The target is a (+)-neomenthol dehydrogenase-like protein from rosids.

Target sequence (residues cited without a prefix): MGETAKRYAVVTGANKGIGFEIVKQLASAGIKVVLTARDEKRGLHALQTLKTYGLSDFVAFHQLDVADDASVASLADFVKSQFGKLDILV

Starting antibody Fv (heavy chain H: and light chain L:, each numbered sequentially): VH: QVQLVQSGAEVKKPGSSVKVSCKASGGTSKYYVISWVRQAPGQGLEYLGEVIMTYGVTNYNKKFKGRVTITADKSTSTAYMELSSLRSEDTAVYYCARSDITGISISYNGPYWGQGTMVTVSS VL: DVVMTQSPLSLPVTLGQPASISCRSSQSLLSSEGDSSLNWFQQRPGQSPRRLIYKASNRASGVPDRFSGSGSGTDFTLKISRVEAEDVGVYYCMQDKFLPLTFGQGTKLEIK

All structures and changes in binding described here come from computation, not experiment.

## Mutant 1: H:E50L

With H:E50L, predicted affinity decreases sharply, so the starting design remains the template, the best design so far and the basis of the next mutant. H:E50, in CDR-H2, forms a hydrogen bond with Q48 on a target helix. Leucine cannot make this bond and may leave the glutamine amide facing a nonpolar surface, although the model finds no reliable pose in which to check this.

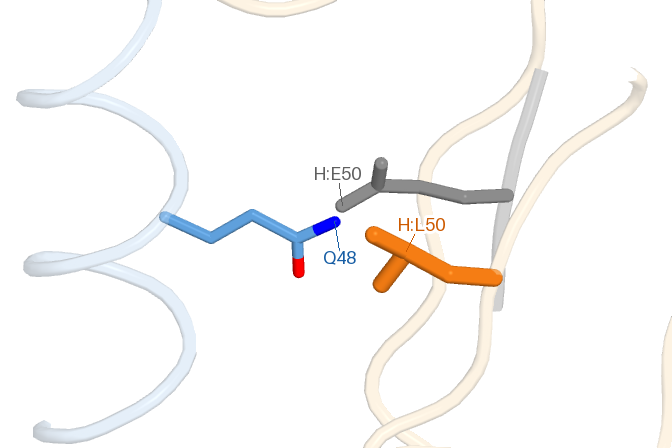
H:E50L beside Q48, with the old side chain in gray, the new one in orange and the target in blue. Throughout, dashed lines are the polar contacts of just the one model drawn; a bond that most other predictions lack is treated as absent in the text.

## Mutant 2: L:S31K and L:L99Q

Combining L:S31K with L:L99Q is computed to be highly unfavorable. In the template, L:S31 of CDR-L1 rests against D57, while L:L99 of CDR-L3 lies against K51 and T52 and shares a backbone hydrogen bond with K51. The mutant cannot be placed with confidence. Crowding by lysine or the loss of leucine's nonpolar packing could be responsible.

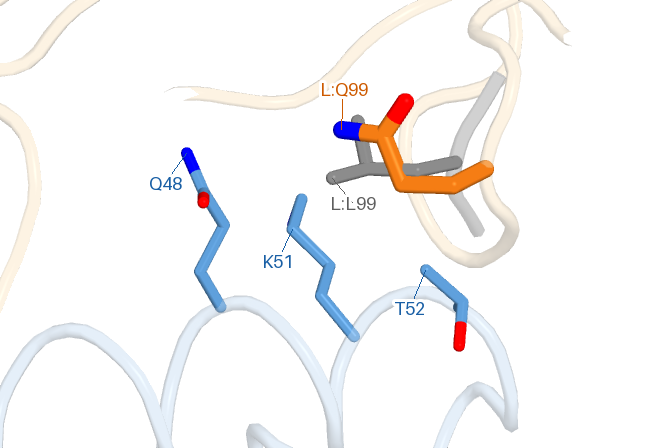
L:L99Q overlaid on the template's pose, near Q48, K51 and T52.

## Mutant 3: H:K30D and L:L99N

A mutant carrying H:K30D and L:L99N is far less likely to bind, by the model. H:K30 of CDR-H1 forms a salt bridge with E40, which aspartate would turn into a meeting of like charges. Asparagine at L:99 offers K51 and T52 less nonpolar surface. The new pose is uncertain, and the two effects cannot be separated.

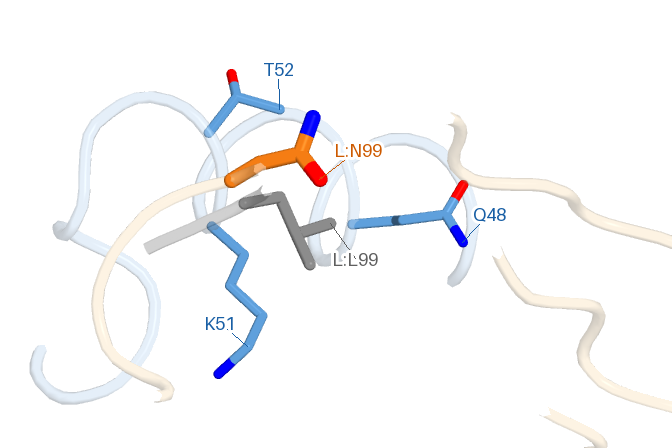
L:L99N superimposed on the template complex, with Q48, K51 and T52.

## Mutant 4: L:K97Y and L:L99V

The double mutant L:K97Y, L:L99V is inferior to the template by the score. Tyrosine brings a bulky ring where L:K97 contacts G54, and valine may be too short to reach K51 and T52 as leucine does. No dependable structure emerges. Because L:L99 has changed only alongside other residues, its importance is suggested but not established.

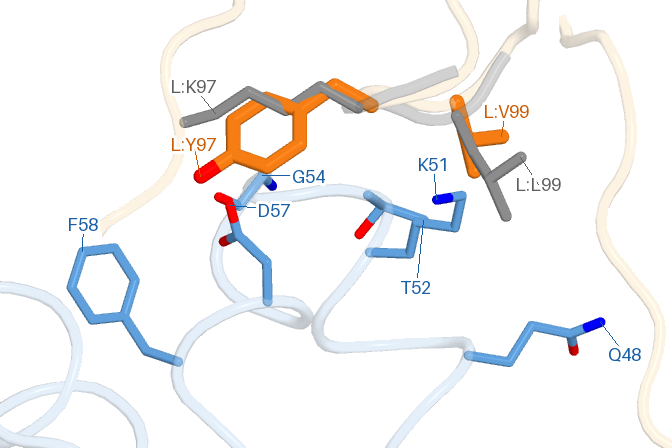
L:L99V and L:K97Y laid onto the template's pose, with Q48, K51, T52, G54, D57 and F58.

## Mutant 5: L:S32K

Predicted affinity decreases greatly with L:S32K. This CDR-L1 serine nestles against D57 and F58 and is hydrogen-bonded to D57, with the backbones of both residues taking part. Lysine may disturb this close fit without supplying a useful contact of its own, but its position cannot be modelled reliably.

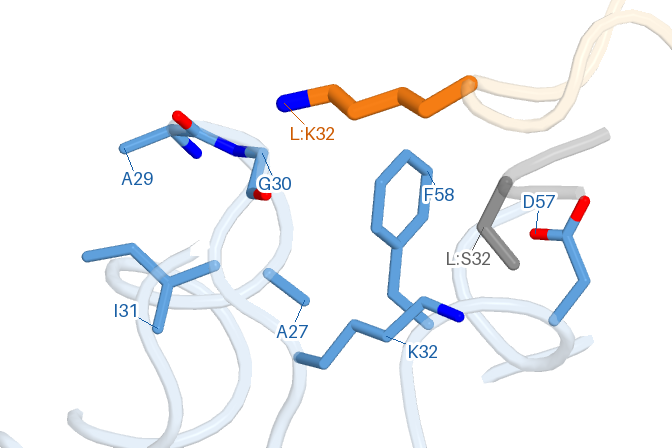
L:S32K overlaid on the template's pose, among target residues including G30, K32, D57 and F58.

## Mutant 6: H:Y108N

The mutation H:Y108N is computed to be strongly unfavorable. In CDR-H3, H:Y108 lies against K51, and an aromatic ring is a good partner for the long hydrocarbon stem of a lysine. The small, polar asparagine probably cannot cover that surface, and the model settles on no convincing complex.

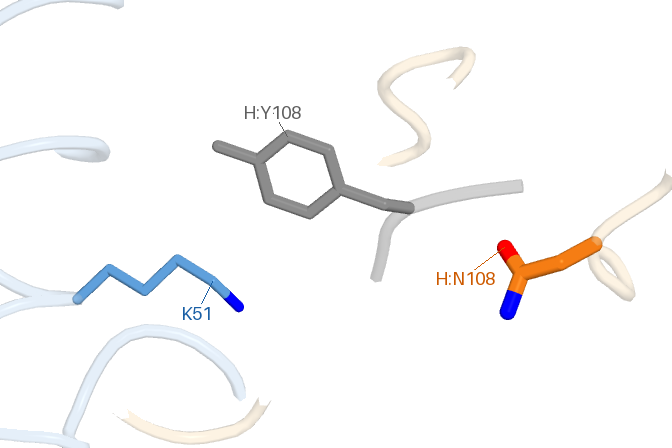
H:Y108N superimposed on the template complex, beside K51.

## Mutant 7: L:F98L

By the model, L:F98L makes the antibody less likely to bind. L:F98 of CDR-L3 covers Y53 and G54, where a target helix gives way to a loop. Leucine is also hydrophobic, but its branched shape may fit this patch less well. The mutant's pose is too uncertain to confirm this.

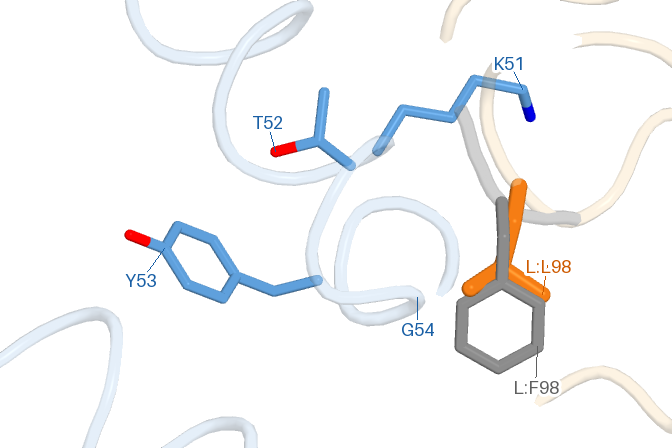
L:F98L with target residues K51, T52, Y53 and G54.

## Mutant 8: H:Y108F and L:F98M

Together, H:Y108F and L:F98M leave predicted affinity essentially unchanged, and the starting design is still the template. H:F108 only grazes K51, and L:M98 keeps the contact with G54 but not Y53. Meanwhile, L:K97 exchanges its contact with G54 for a salt bridge to D57, which may offset these losses. The hydroxyl at H:108 appears dispensable here, and flexible methionine may adapt to L:98 better than leucine does.

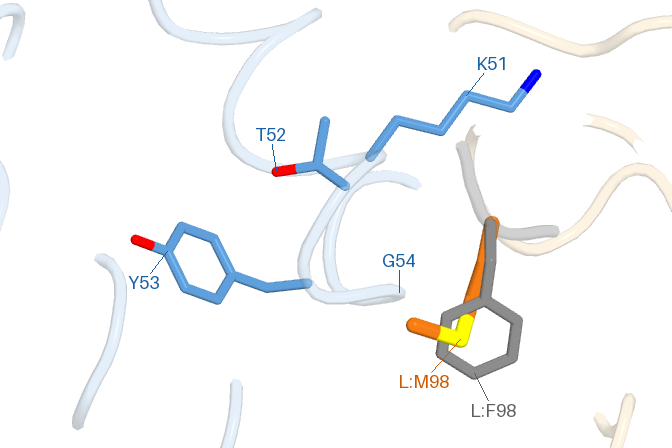
L:F98M with target residues K51, T52, Y53 and G54.

## Mutant 9: L:S32R

Predicted affinity increases with L:S32R, and this mutant becomes the template. Arginine retains a backbone hydrogen bond to D57 and the contact with F58, while extending along K32 and donating a hydrogen bond to the backbone of G30. Elsewhere, H:I104 gains a backbone hydrogen bond with F61.

These additions apparently outweigh the nearby positive charge of K32. Since lysine carries the same charge as arginine yet fares far worse, the benefit may lie in the reach and hydrogen-bonding geometry of the guanidinium group.

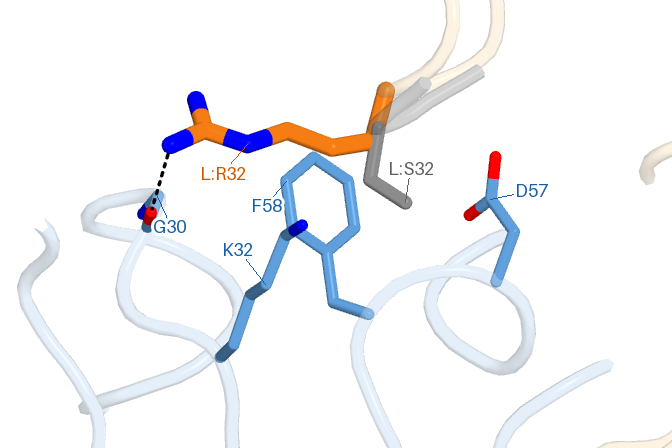
L:S32R with target residues G30, K32, D57 and F58.

## Mutant 10: H:G103L and L:S31G

Adding H:G103L and L:S31G is computed to be highly favorable, and both mutations enter the template. H:G103 of CDR-H3 has no persistent target contact, whereas leucine fits against E40, L44 and F61, bridging a helix and a strand. It also takes over from H:I104 the backbone hydrogen bond with F61. In addition, H:Y31 now packs against E40, and the backbone of H:I106 bonds to K51.

Position L:31 only brushes D57 as either serine or glycine. The contacts therefore point to the leucine as the likelier cause, though neither mutation is tested alone.

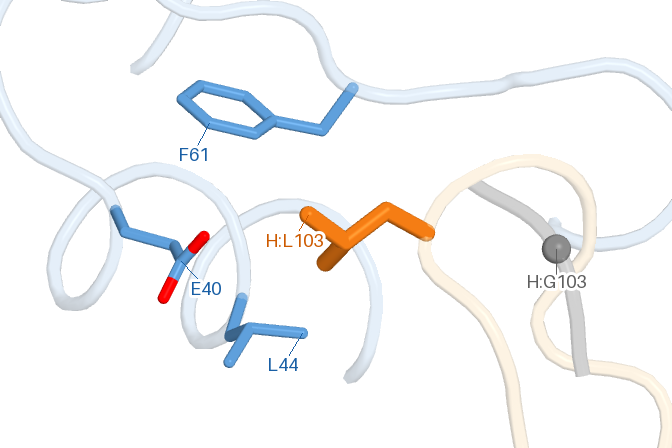
H:G103L with E40, L44 and F61, the previous binder overlaid on the new pose.

## Mutant 11: H:I106E and L:R32T

With H:I106E and L:R32T, the design is far inferior by the score, and neither mutation is kept. In the template, H:I106 of CDR-H3 meets L47 and makes backbone hydrogen bonds to K51 and S56, while L:R32 lies against K32 and F58. The mutant yields no trustworthy pose. Placing a charge against the hydrophobic L47 is plausibly costly, but threonine may also contribute.

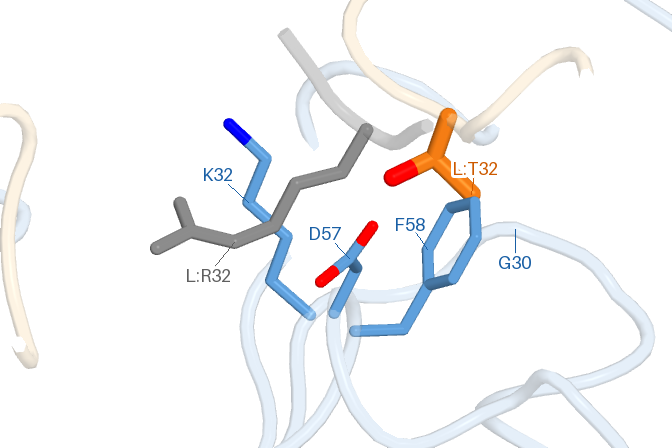
L:R32T laid onto the template's pose, near G30, K32, D57 and F58.

## Mutant 12: H:I104R and L:K97Y

When H:I104R is paired with L:K97Y, predicted affinity decreases, so the template stands. Arginine trades the isoleucine's hydrophobic contact with F78 for a hydrogen bond to the backbone of F61. Tyrosine keeps the contact with G54 and adds D57. Elsewhere, H:V57 gains contact with K41, and H:I106 reaches Q48 but loses its bond to S56. New contacts thus need not mean improvement. The lost packing against F78 may matter more, although L:K97Y also appears in the unfavorable mutant 4.

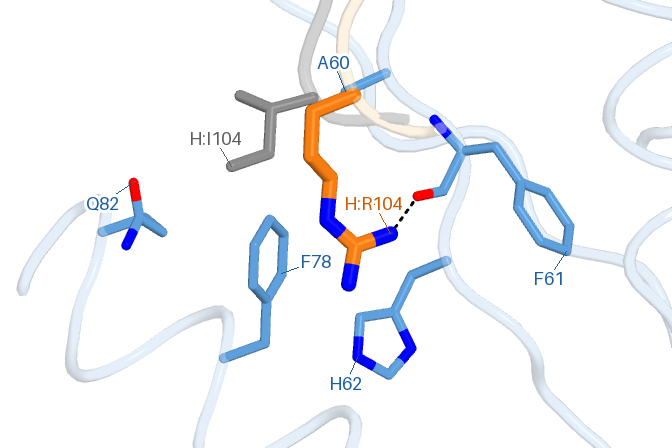
H:I104R with target residues A60, F61, H62, F78 and Q82.

## Mutant 13: L:G31R and L:R32V

The mutant bearing L:G31R and L:R32V is about as likely to bind as the template, by the model, and is not adopted. L:R31 makes fuller contact with D57 than glycine does. L:V32 gives up K32, keeps F58, and engages D57 through packing and a backbone hydrogen bond. H:I106, however, loses its backbone bonds to K51 and S56, so gains and losses may cancel.

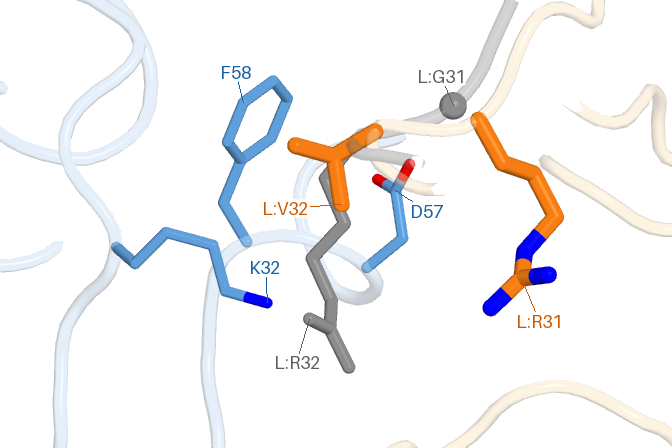
L:R32V and L:G31R with target residues K32, D57 and F58.

## Mutant 14: H:Y31F and L:R32K

The pairing of H:Y31F and L:R32K is computed to be very unfavorable, leaving the template unchanged. H:Y31 of CDR-H1 rests on E40 and L44 and forms a hydrogen bond to E40, presumably through the hydroxyl that phenylalanine lacks. Lysine replaces the arginine lying against K32 and F58. No reliable pose is found, and since lysine at L:32 is damaging by itself in mutant 5, the loss cannot be assigned to the hydroxyl alone.

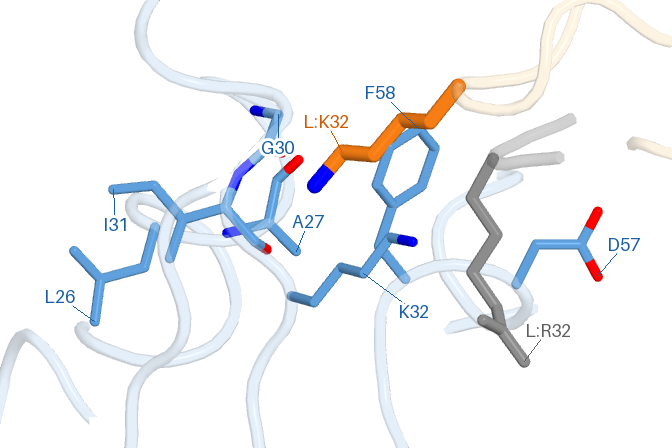
L:R32K superimposed on the template complex, among target residues including G30, K32, D57 and F58.

## Mutant 15: H:E50S and L:R32S

Introducing H:E50S and L:R32S gives a design that is superior by the score, and both mutations are kept. H:S50 loses the glutamate's hydrogen bond and scarcely reaches Q48, which now bonds to the backbone of H:T58. The restored L:S32 keeps contact with K32 and F58, packs against D57 and bonds to its backbone. H:I104 gains contact with A60, and H:I106 with K51.

A small polar residue at H:50 may let Q48 find another partner in a way that leucine does not. The share due to each mutation is unknown, particularly as arginine outranks serine at L:32 in mutant 9.

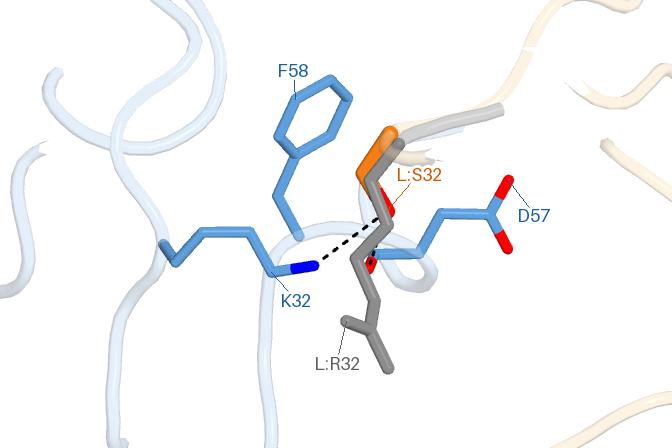
L:R32S with target residues K32, D57 and F58.

## What the target asks of a binder

Mutant 15 is the best design overall, with a predicted affinity far above that of the start. Its net mutations are H:E50S, H:G103L and L:S31G.

Final sequence: VH: QVQLVQSGAEVKKPGSSVKVSCKASGGTSKYYVISWVRQAPGQGLEYLGSVIMTYGVTNYNKKFKGRVTITADKSTSTAYMELSSLRSEDTAVYYCARSDITLISISYNGPYWGQGTMVTVSS VL: DVVMTQSPLSLPVTLGQPASISCRSSQSLLGSEGDSSLNWFQQRPGQSPRRLIYKASNRASGVPDRFSGSGSGTDFTLKISRVEAEDVGVYYCMQDKFLPLTFGQGTKLEIK

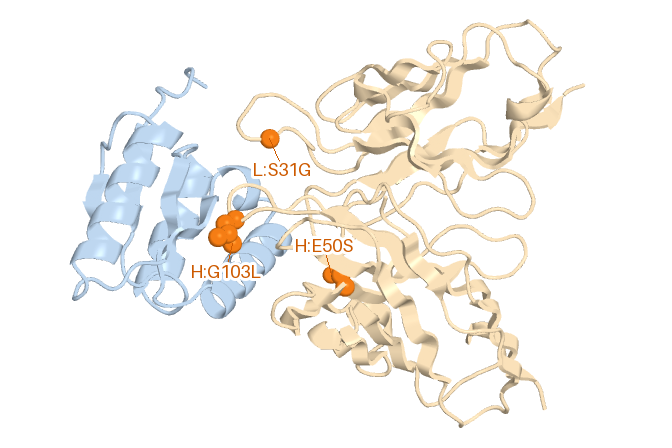
The whole final complex, with the target in pale blue, the binder in pale orange and the side chains that differ from the start as orange spheres.

The predictions favor a hydrophobic CDR-H3, with H:L103 against L44 and F61, H:I104 against A60 and F78, H:I106 against L47, and an aromatic ring at H:108 beside K51. Around this core, H:Y31 and H:Y55 both cover L44 and form hydrogen bonds to E40, while Q48 is best served by polar neighbors.

In the light chain, the favored arrangement has leucine at L:99 against K51 and T52, phenylalanine or possibly methionine at L:98 by G54, and a salt bridge from L:E33 to K32. Position L:32 accepts serine, arginine or valine, depending on the accompanying residues.

Single mutations argue against leucine at H:50 or L:98, asparagine at H:108 and lysine at L:32. With less certainty, because the evidence comes from paired mutations, the predictions also disfavor charges at H:104 and H:106 and polar side chains at L:99.